# Reading a minibinder's interface with a cupin protein

The surface this binder covers is a patch of β-strands and neighbouring loops, including the N-terminus, on a cupin domain-containing protein from Undibacterium. The binder, a helical minibinder of 94 residues, meets it mainly through its second and third helices. All structures and binding outcomes here come from computation, not measurement.

Target sequence: MAIPYLQSGQVCSVLPADVATDTLQSLALFKDPHLEVIRMVLPAGKTIPPHHVNGPITIHCLAGEVAVKSEQQTYSLDAGDLQYFAGGVEHQLEAMQASVLLVSIVLIPSSAS

Starting binder: SKERRKKIYELLEEVKKFVEELEKKGDSEALKQARGLAEQLYQVVKDAEKSSTPETPFLIMFMIESLKKIVEKIMKEFGVENKKLMKLFDELLQ

In silico complex, binder last:
């Protein structure tokens, strides 16, 4: 595969300095049984509708600016900001400008049985 | 859905055929990008058959959108068209 998942111990640059933001692609950096880490690249105005995941999630803004709405509160994430949601907490996003996010999701089964 | 996954696999097979044929004609950064993204999208969709979060459908949609843009760039670079492939993209992105 030309863009494989990271293997244990491998290093990648999530926001390469020599690549223009408008040429970056959204992709899963890796997924194992417990953790999924995604680079999301959102053009200005792009939205992600309200949703939640079963486990904890972090949203780390690496470039640009996104508005995150959750439980009737709106948060602004600029480059360098990290936001955390517990499992089950609904959120939605809007890119206020072209943005790069590092999203980490702890994978917890929705049914323990 | 199962029908949506089947259509994504059909898209990826058509992208693979398209890229492989053009690789015989020349080397291109866009061809490398299309091959790489298509292969990872296949992996993401395959993994989602076993377990998925709401983030997975969003990621898949963004990857399909990106792949369409790359394929359009390839068509301009090589002076070619592929109506079947563009129809598959449009059906998935509705």
């Amino acid at each position: 595969m030309a863009i494989p998942y990271l293997q244990s111990g491998q290093v990648c640059s999530v926001l390469p300095a020599d690549v223009a933001t408008d040429t970056l692609q959204s992709l899963a950096l890796f997924k194992d049984p417990h953790l999924e880490v995604i680079r999301m690249v959102l053009p200005a105005g792009k939205t992600i509708p309200p949703h939640h995941v079963n486990g904890p999630i972090t949203i780390h803004c690496l470039a640009g600016e996104v508005a995150v709405k959750s439980e009737q509160q709106t948060y602004s994430l600029d480059a360098g900001d990290l936001q955390y949601f517990a499992g089950g907490v609904e959120h939605q996003l809007e890119a206020m400008q072209a943005s790069v996010l590092l999203v980490s999701i702890v994978l917890i089964p929705s049914s323990a049985s | 859905s199962k029908e949506r996954r089947k259509k994504i696999y059909e898209l990826l097979e058509e992208v693979k055929k398209f890229v492989e044929e053009l690789e015989k004609k020349g080397d291109s950064e866009a061809l490398k990008q299309a091959r790489g993204l298509a292969e990872q999208l296949y992996q993401v969709v395959k993994d989602a058959e076993k377990s998925s979060t709401p983030e997975t459908p969003f990621l898949i949609m963004f990857m399909i959108e990106s792949l369409k843009k790359i394929v359009e760039k390839i068509m301009k670079e090589f002076g070619v068209e592929n109506k079947k492939l563009m129809k598959l993209f449009d059906e998935l992105l509705q």

Each variant makes substitutions in the binder and is compared with the baseline, the best design up to that point.

## G36R + D47W + P54Q

Q: Would G36R + D47W + P54Q make the binder better?

A: Probably not; it looks worse. In the baseline, Gly36 grazes the target's N-terminus, Asp47 hydrogen-bonds to target Tyr5, and Pro54 rests against target His51. The variant has no reliable placement. Added bulk or the loss of aspartate's hydrogen bond could be responsible, but the effects cannot be separated.

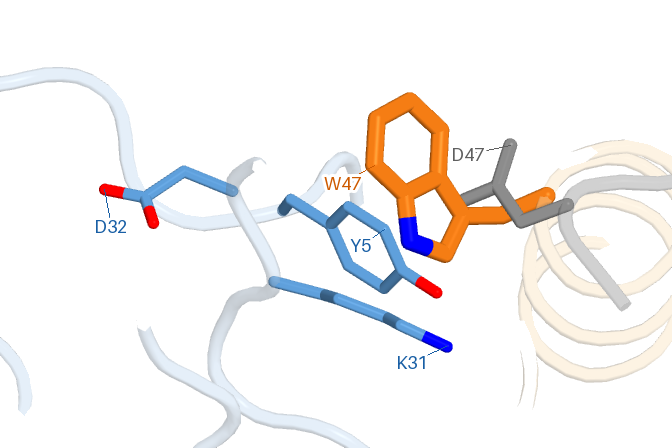
D47W near target Tyr5, Lys31 and Asp32, with the old side chain gray, the new one orange and target residues blue. Dashes in these pictures mark polar contacts in a single prediction; a bond that most other predictions lack is treated as absent in the text.

## Q40H + L59A + M63Q

Q: Does Q40H + L59A + M63Q enhance binding?

A: No, it is predicted to reduce binding. Binder Gln40, in helix 2, hydrogen-bonds to the backbone of target Ile3 and Ala28. In helix 3, Leu59 lies against target Ser26, Leu27, Ala28 and Ile38, while Met63 makes only glancing contact. Alanine would fill less of leucine's space, but the variant's position is uncertain and no single substitution can be blamed.

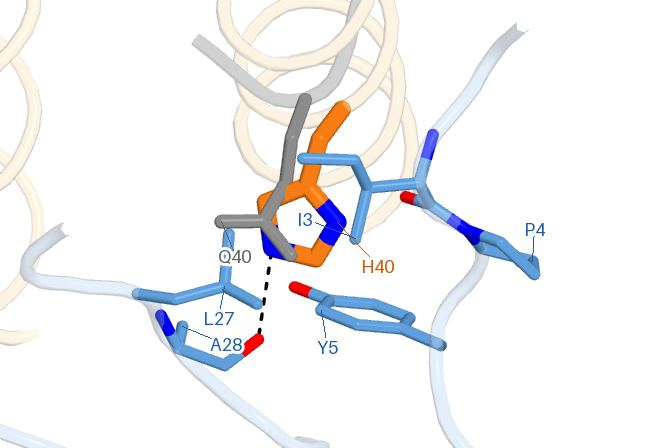
Q40H beside target Ile3, Leu27 and Ala28.

## Q33M + F58Q + L59S

Q: Would Q33M + F58Q + L59S help or hurt the interaction?

A: Hurt, and badly, the model suggests. Binder Gln33 has no lasting contact, but Phe58 nestles against target Ile48, Pro49 and His51. Turning both Phe58 and Leu59 polar plausibly removes much of the hydrophobic contact, and no dependable complex emerges.

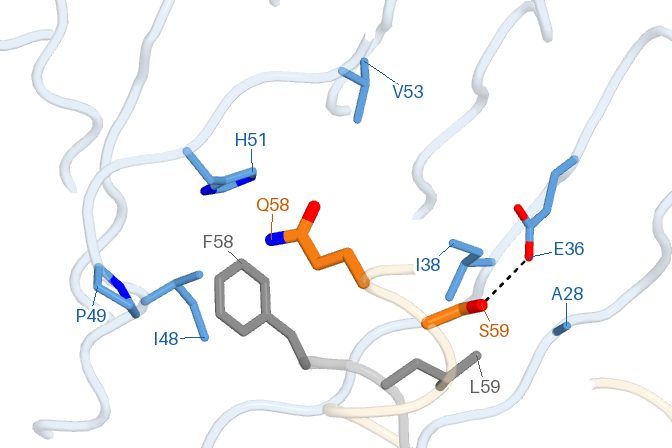
L59S and F58Q near target Ala28, Ile38, Ile48, Pro49 and His51.

## F62D

Q: What is the predicted binding consequence of F62D?

A: Decline. Binder Phe62, in helix 3, covers target Met40, Leu42, Lys46 and Ile48. With aspartate, the binder cannot be placed reliably. Despite the nearby lysine, this largely nonpolar patch probably suits a small charged group poorly.

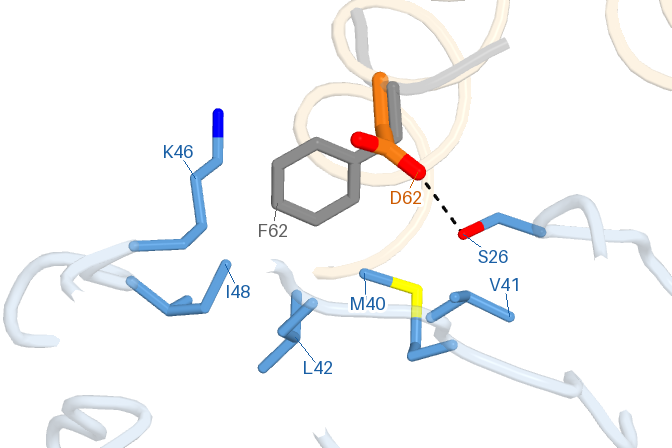
F62D facing target Met40, Leu42, Lys46 and Ile48.

## E55N

Q: Is E55N likely to gain or lose affinity?

A: Likely neither; predicted affinity holds. Binder Glu55, early in helix 3, hydrogen-bonds to target His51 and leans on His51, Ile57 and Ile105. Asparagine keeps the hydrogen bond and the Ile105 contact, so the negative charge seems dispensable.

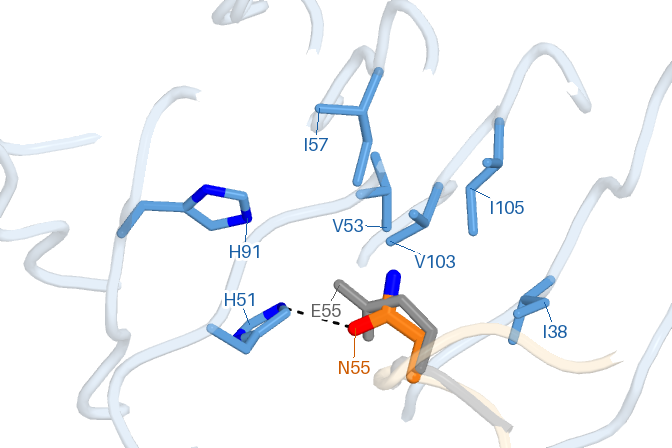
E55N among target His51, Ile57 and Ile105.

## P57I

Q: Would P57I make the binder better?

A: Probably, yes; it looks far better. Neither proline nor isoleucine at binder position 57 touches the target steadily. Elsewhere, however, binder Thr53 now meets target Val53, and Thr56 hydrogen-bonds to target Glu36. Proline lacks a backbone NH and restricts geometry, so its removal may let the start of helix 3 settle more favourably. P57I joins the baseline.

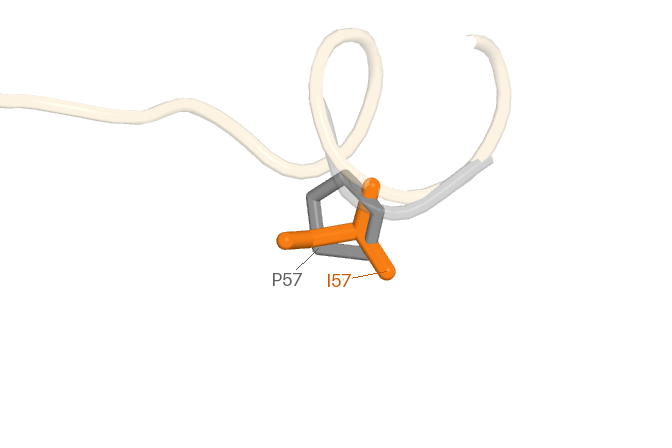
P57I, with no target residue close enough to be drawn.

## L59F

Q: Does L59F enhance binding?

A: No, predicted binding falls sharply. Binder Leu59 fits against target residues 26–28 and Ile38, whereas phenylalanine yields no trustworthy arrangement. Both are hydrophobic, so the likely problem is shape: a broad, rigid ring may not fit here.

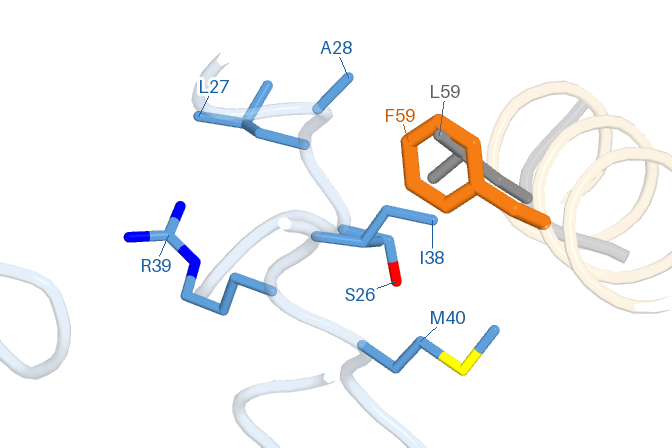
L59F against target Ser26, Leu27, Ala28 and Ile38.

## Q40V

Q: Would Q40V help or hurt the interaction?

A: It is predicted to hurt greatly. Besides its backbone hydrogen bonds, binder Gln40 contacts target Ile3 and Leu27. Valine's short, branched side chain cannot hydrogen-bond, which may explain why the variant finds no convincing position.

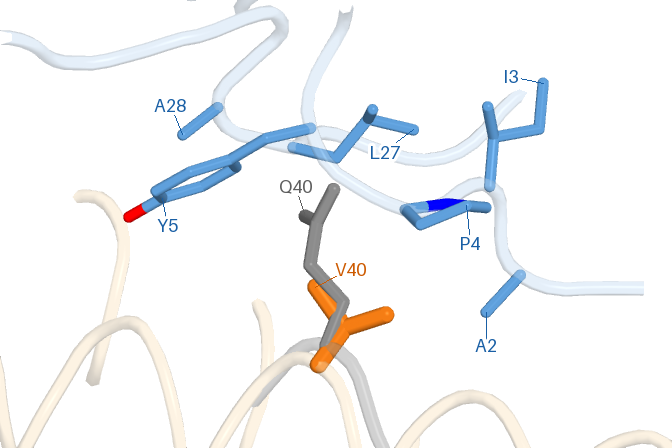
Q40V near target Ile3, Leu27 and Ala28.

## E39D

Q: What is the expected binding consequence of E39D?

A: None. Binder Glu39, in helix 2, hydrogen-bonds to the backbone of target Ala2, which the shorter aspartate only brushes. A bond to a potentially mobile chain end may be worth little. Glu39 stays.

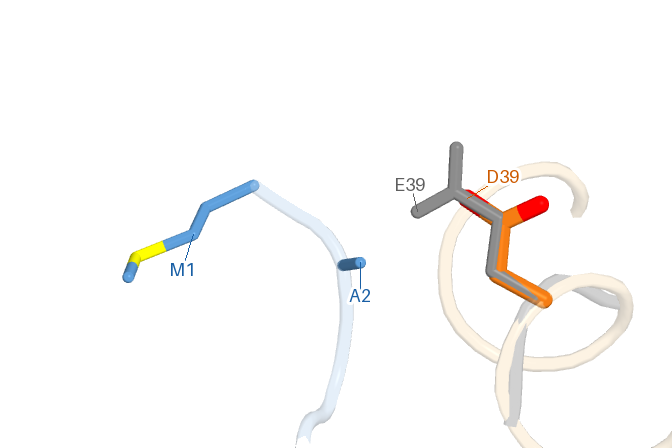
E39D beside target Met1 and Ala2.

## E55R

Q: Is E55R likely to gain or lose affinity?

A: Likely to lose it, by prediction. In this baseline, binder Glu55 hydrogen-bonds to target His51 and touches target Met40, Ile57 and Ile105. Arginine bonds to His51 and His91, but of that packing keeps only Ile105. The added bond may not repay placing a long, positive side chain among nonpolar residues.

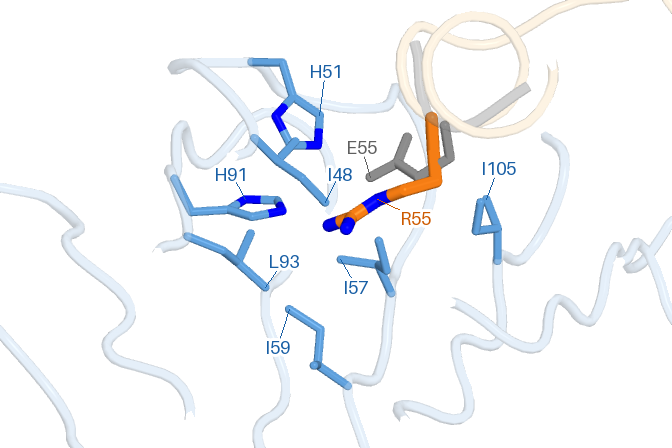
E55R near target His51, His91 and Ile105.

## E55I

Q: Would E55I make the binder better?

A: Probably, yes. Isoleucine gives up glutamate's hydrogen bond and instead sits against target His51, Val53 and Ile105. Binder Ser51 also gains a hydrogen bond to target Lys31. Taken with the asparagine and arginine results, this suggests the site rewards compact hydrophobic packing over polar bonds. E55I is carried forward.

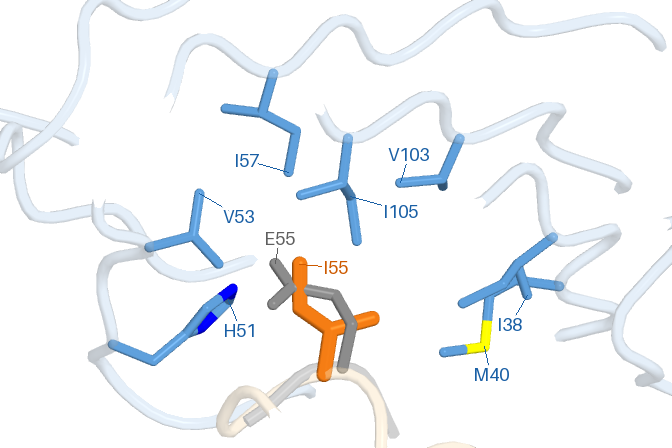
E55I among target His51, Val53 and Ile105.

## A48R

Q: Does A48R enhance binding?

A: No, the model indicates weaker binding. Binder Ala48, in helix 2, only skims target Lys31. Arginine lies along that lysine, hydrogen-bonds to target Tyr5 and forms a salt bridge with target Glu36, while binder Leu59 picks up target Met40. But binder Ser51 loses its bonds to Lys31, and Ile55 leaves target Val53. The new contacts apparently cost more valuable ones.

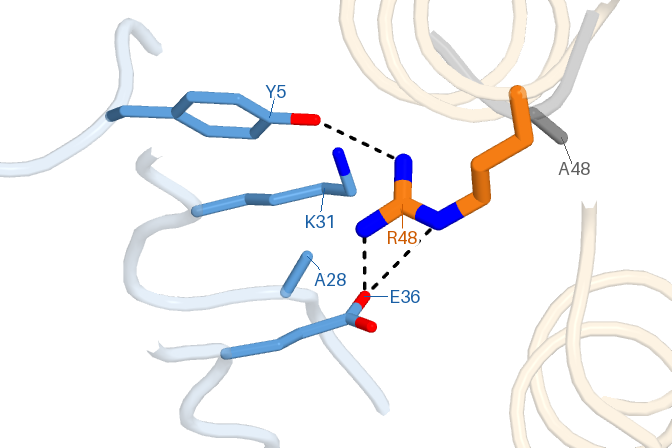
A48R near target Tyr5, Lys31 and Glu36.

## F62N

Q: Would F62N help or hurt the interaction?

A: Hurt, according to the prediction. Asparagine abandons phenylalanine's hydrophobic patch and hydrogen-bonds to target Ser26 and the backbone of Val41. Binder Ile55 also slips off target Val53. As with aspartate, a small polar group seems a poor replacement for nonpolar cover.

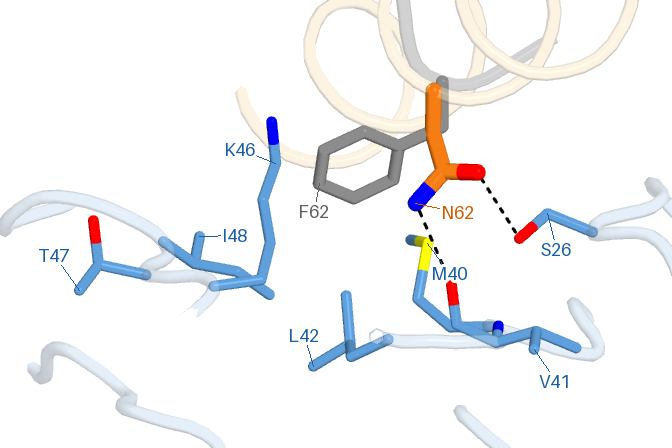
F62N near target Ser26, Val41 and Leu42.

## F58Y

Q: What is the predicted binding consequence of F58Y?

A: Decline, and a steep one. Tyrosine adds just a hydroxyl to the ring that contacts target Ile48, Pro49 and His51, yet the complex becomes too uncertain to read. The hydroxyl may lack room or a hydrogen-bonding partner.

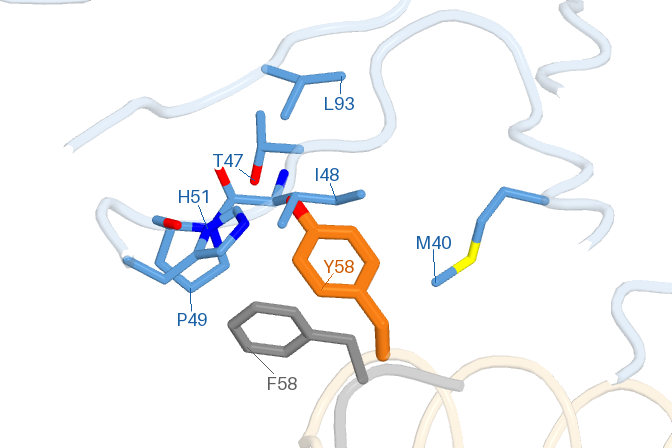
F58Y laid onto the earlier design's pose, near target Ile48, Pro49 and His51.

## L59I + F62N + I70Y

Q: Is L59I + F62N + I70Y likely to gain or lose affinity?

A: It is expected to lose a great deal. Binder Leu59 and Phe62 both supply hydrophobic contact, whereas Ile70 hardly reaches target Gln25. The variant has no credible placement. F62N is unfavourable alone, and isoleucine's different branching may add to the damage, though its share is unknown.

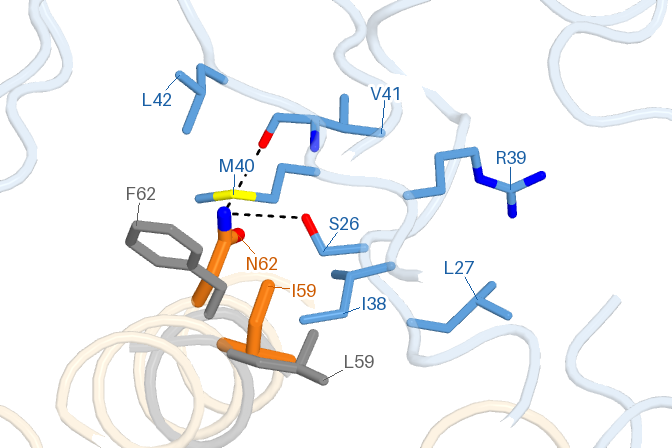
L59I and F62N facing target Ser26, Leu27, Ile38, Met40 and Leu42.

## Q40N + F62L + M63Q

Q: Would Q40N + F62L + M63Q make the binder better?

A: Probably, yes. Binder Asn40 lets go of target Ile3 but keeps the Leu27 contact and the bond to Ala28's backbone. Binder Leu62 covers less than phenylalanine, yet retains target Leu42 and Lys46. Where Met63 made passing contact, Gln63 hydrogen-bonds to the backbone of target Ser26. That bond may help, but M63Q also appears in an earlier, poorer combination, and none of the three is tested alone. All enter the baseline.

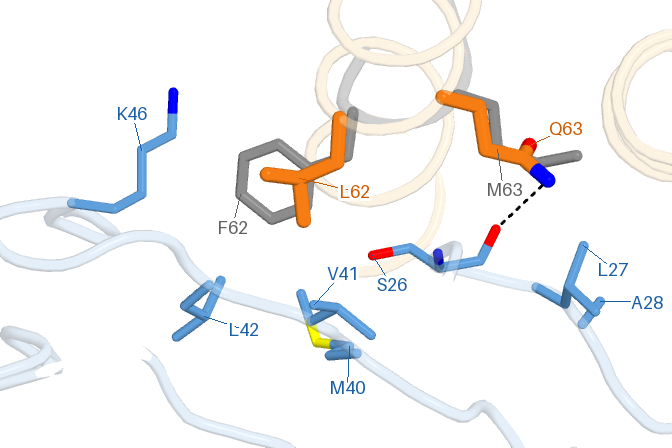
F62L and M63Q near target Ser26, Leu42 and Lys46.

## K32R + D47S + L59P

Q: Does K32R + D47S + L59P enhance binding?

A: No, modelled binding is far weaker, and the binder shifts. Binder Lys32 grazes target Met1, while Arg32 holds no contact. Ser47 trades aspartate's partner, target Tyr5, for Lys31. Pro59 keeps only target Ile38 and may distort helix 3. New contacts with target Ile3, Lys31 and Pro33 seem not to offset losses, including binder Asn40's with target Leu27 and Thr53's with target Val53.

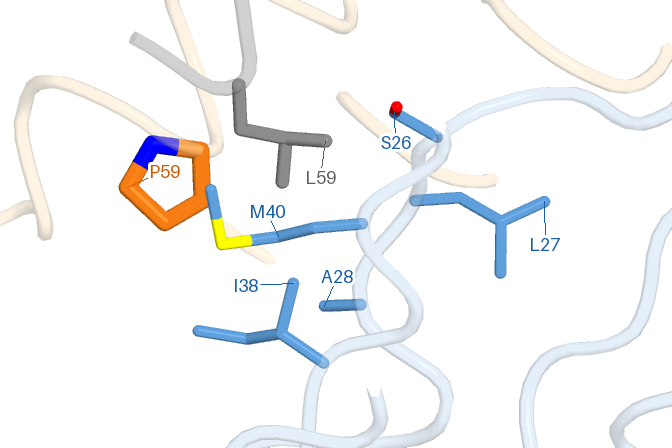
L59P near target Leu27, Ala28 and Ile38.

## What this target wants from a binder

The best design carries Q40N + E55I + P57I + F62L + M63Q. It is predicted to be far better than the start, with a confidently modelled interface.

Final binder: SKERRKKIYELLEEVKKFVEELEKKGDSEALKQARGLAENLYQVVKDAEKSSTPITIFLIMLQIESLKKIVEKIMKEFGVENKKLMKLFDELLQ

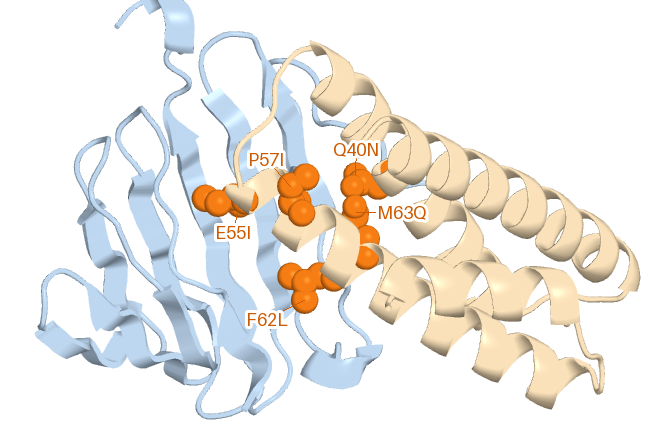
The final complex, with the target pale blue, the binder pale orange and side chains that differ from the start as orange spheres.

The predictions favour a closely fitted hydrophobic face on binder helix 3: isoleucine at 55 against target His51, Val53 and Ile105; phenylalanine at 58 against Ile48, Pro49 and His51; leucine at 59 against residues 26–28 and Ile38; and leucine or phenylalanine at 62 against Leu42 and Lys46. At binder position 57, isoleucine is strongly preferred to proline, apparently for indirect reasons.

Around this core, they favour an amide at binder position 40 that bonds to the backbone of target Ala28. The best design also pairs binder Asp47 with target Tyr5, Ser51 with Lys31, Gln63 with Ser26 and Glu65 with Lys46, though the individual worth of these pairs is untested.

The predictions argue against tyrosine at 58, phenylalanine at 59, valine at 40, small polar residues at 62, and arginine at 48 or 55. On this surface, extra hydrogen bonds seem a poor trade when they disturb the packing.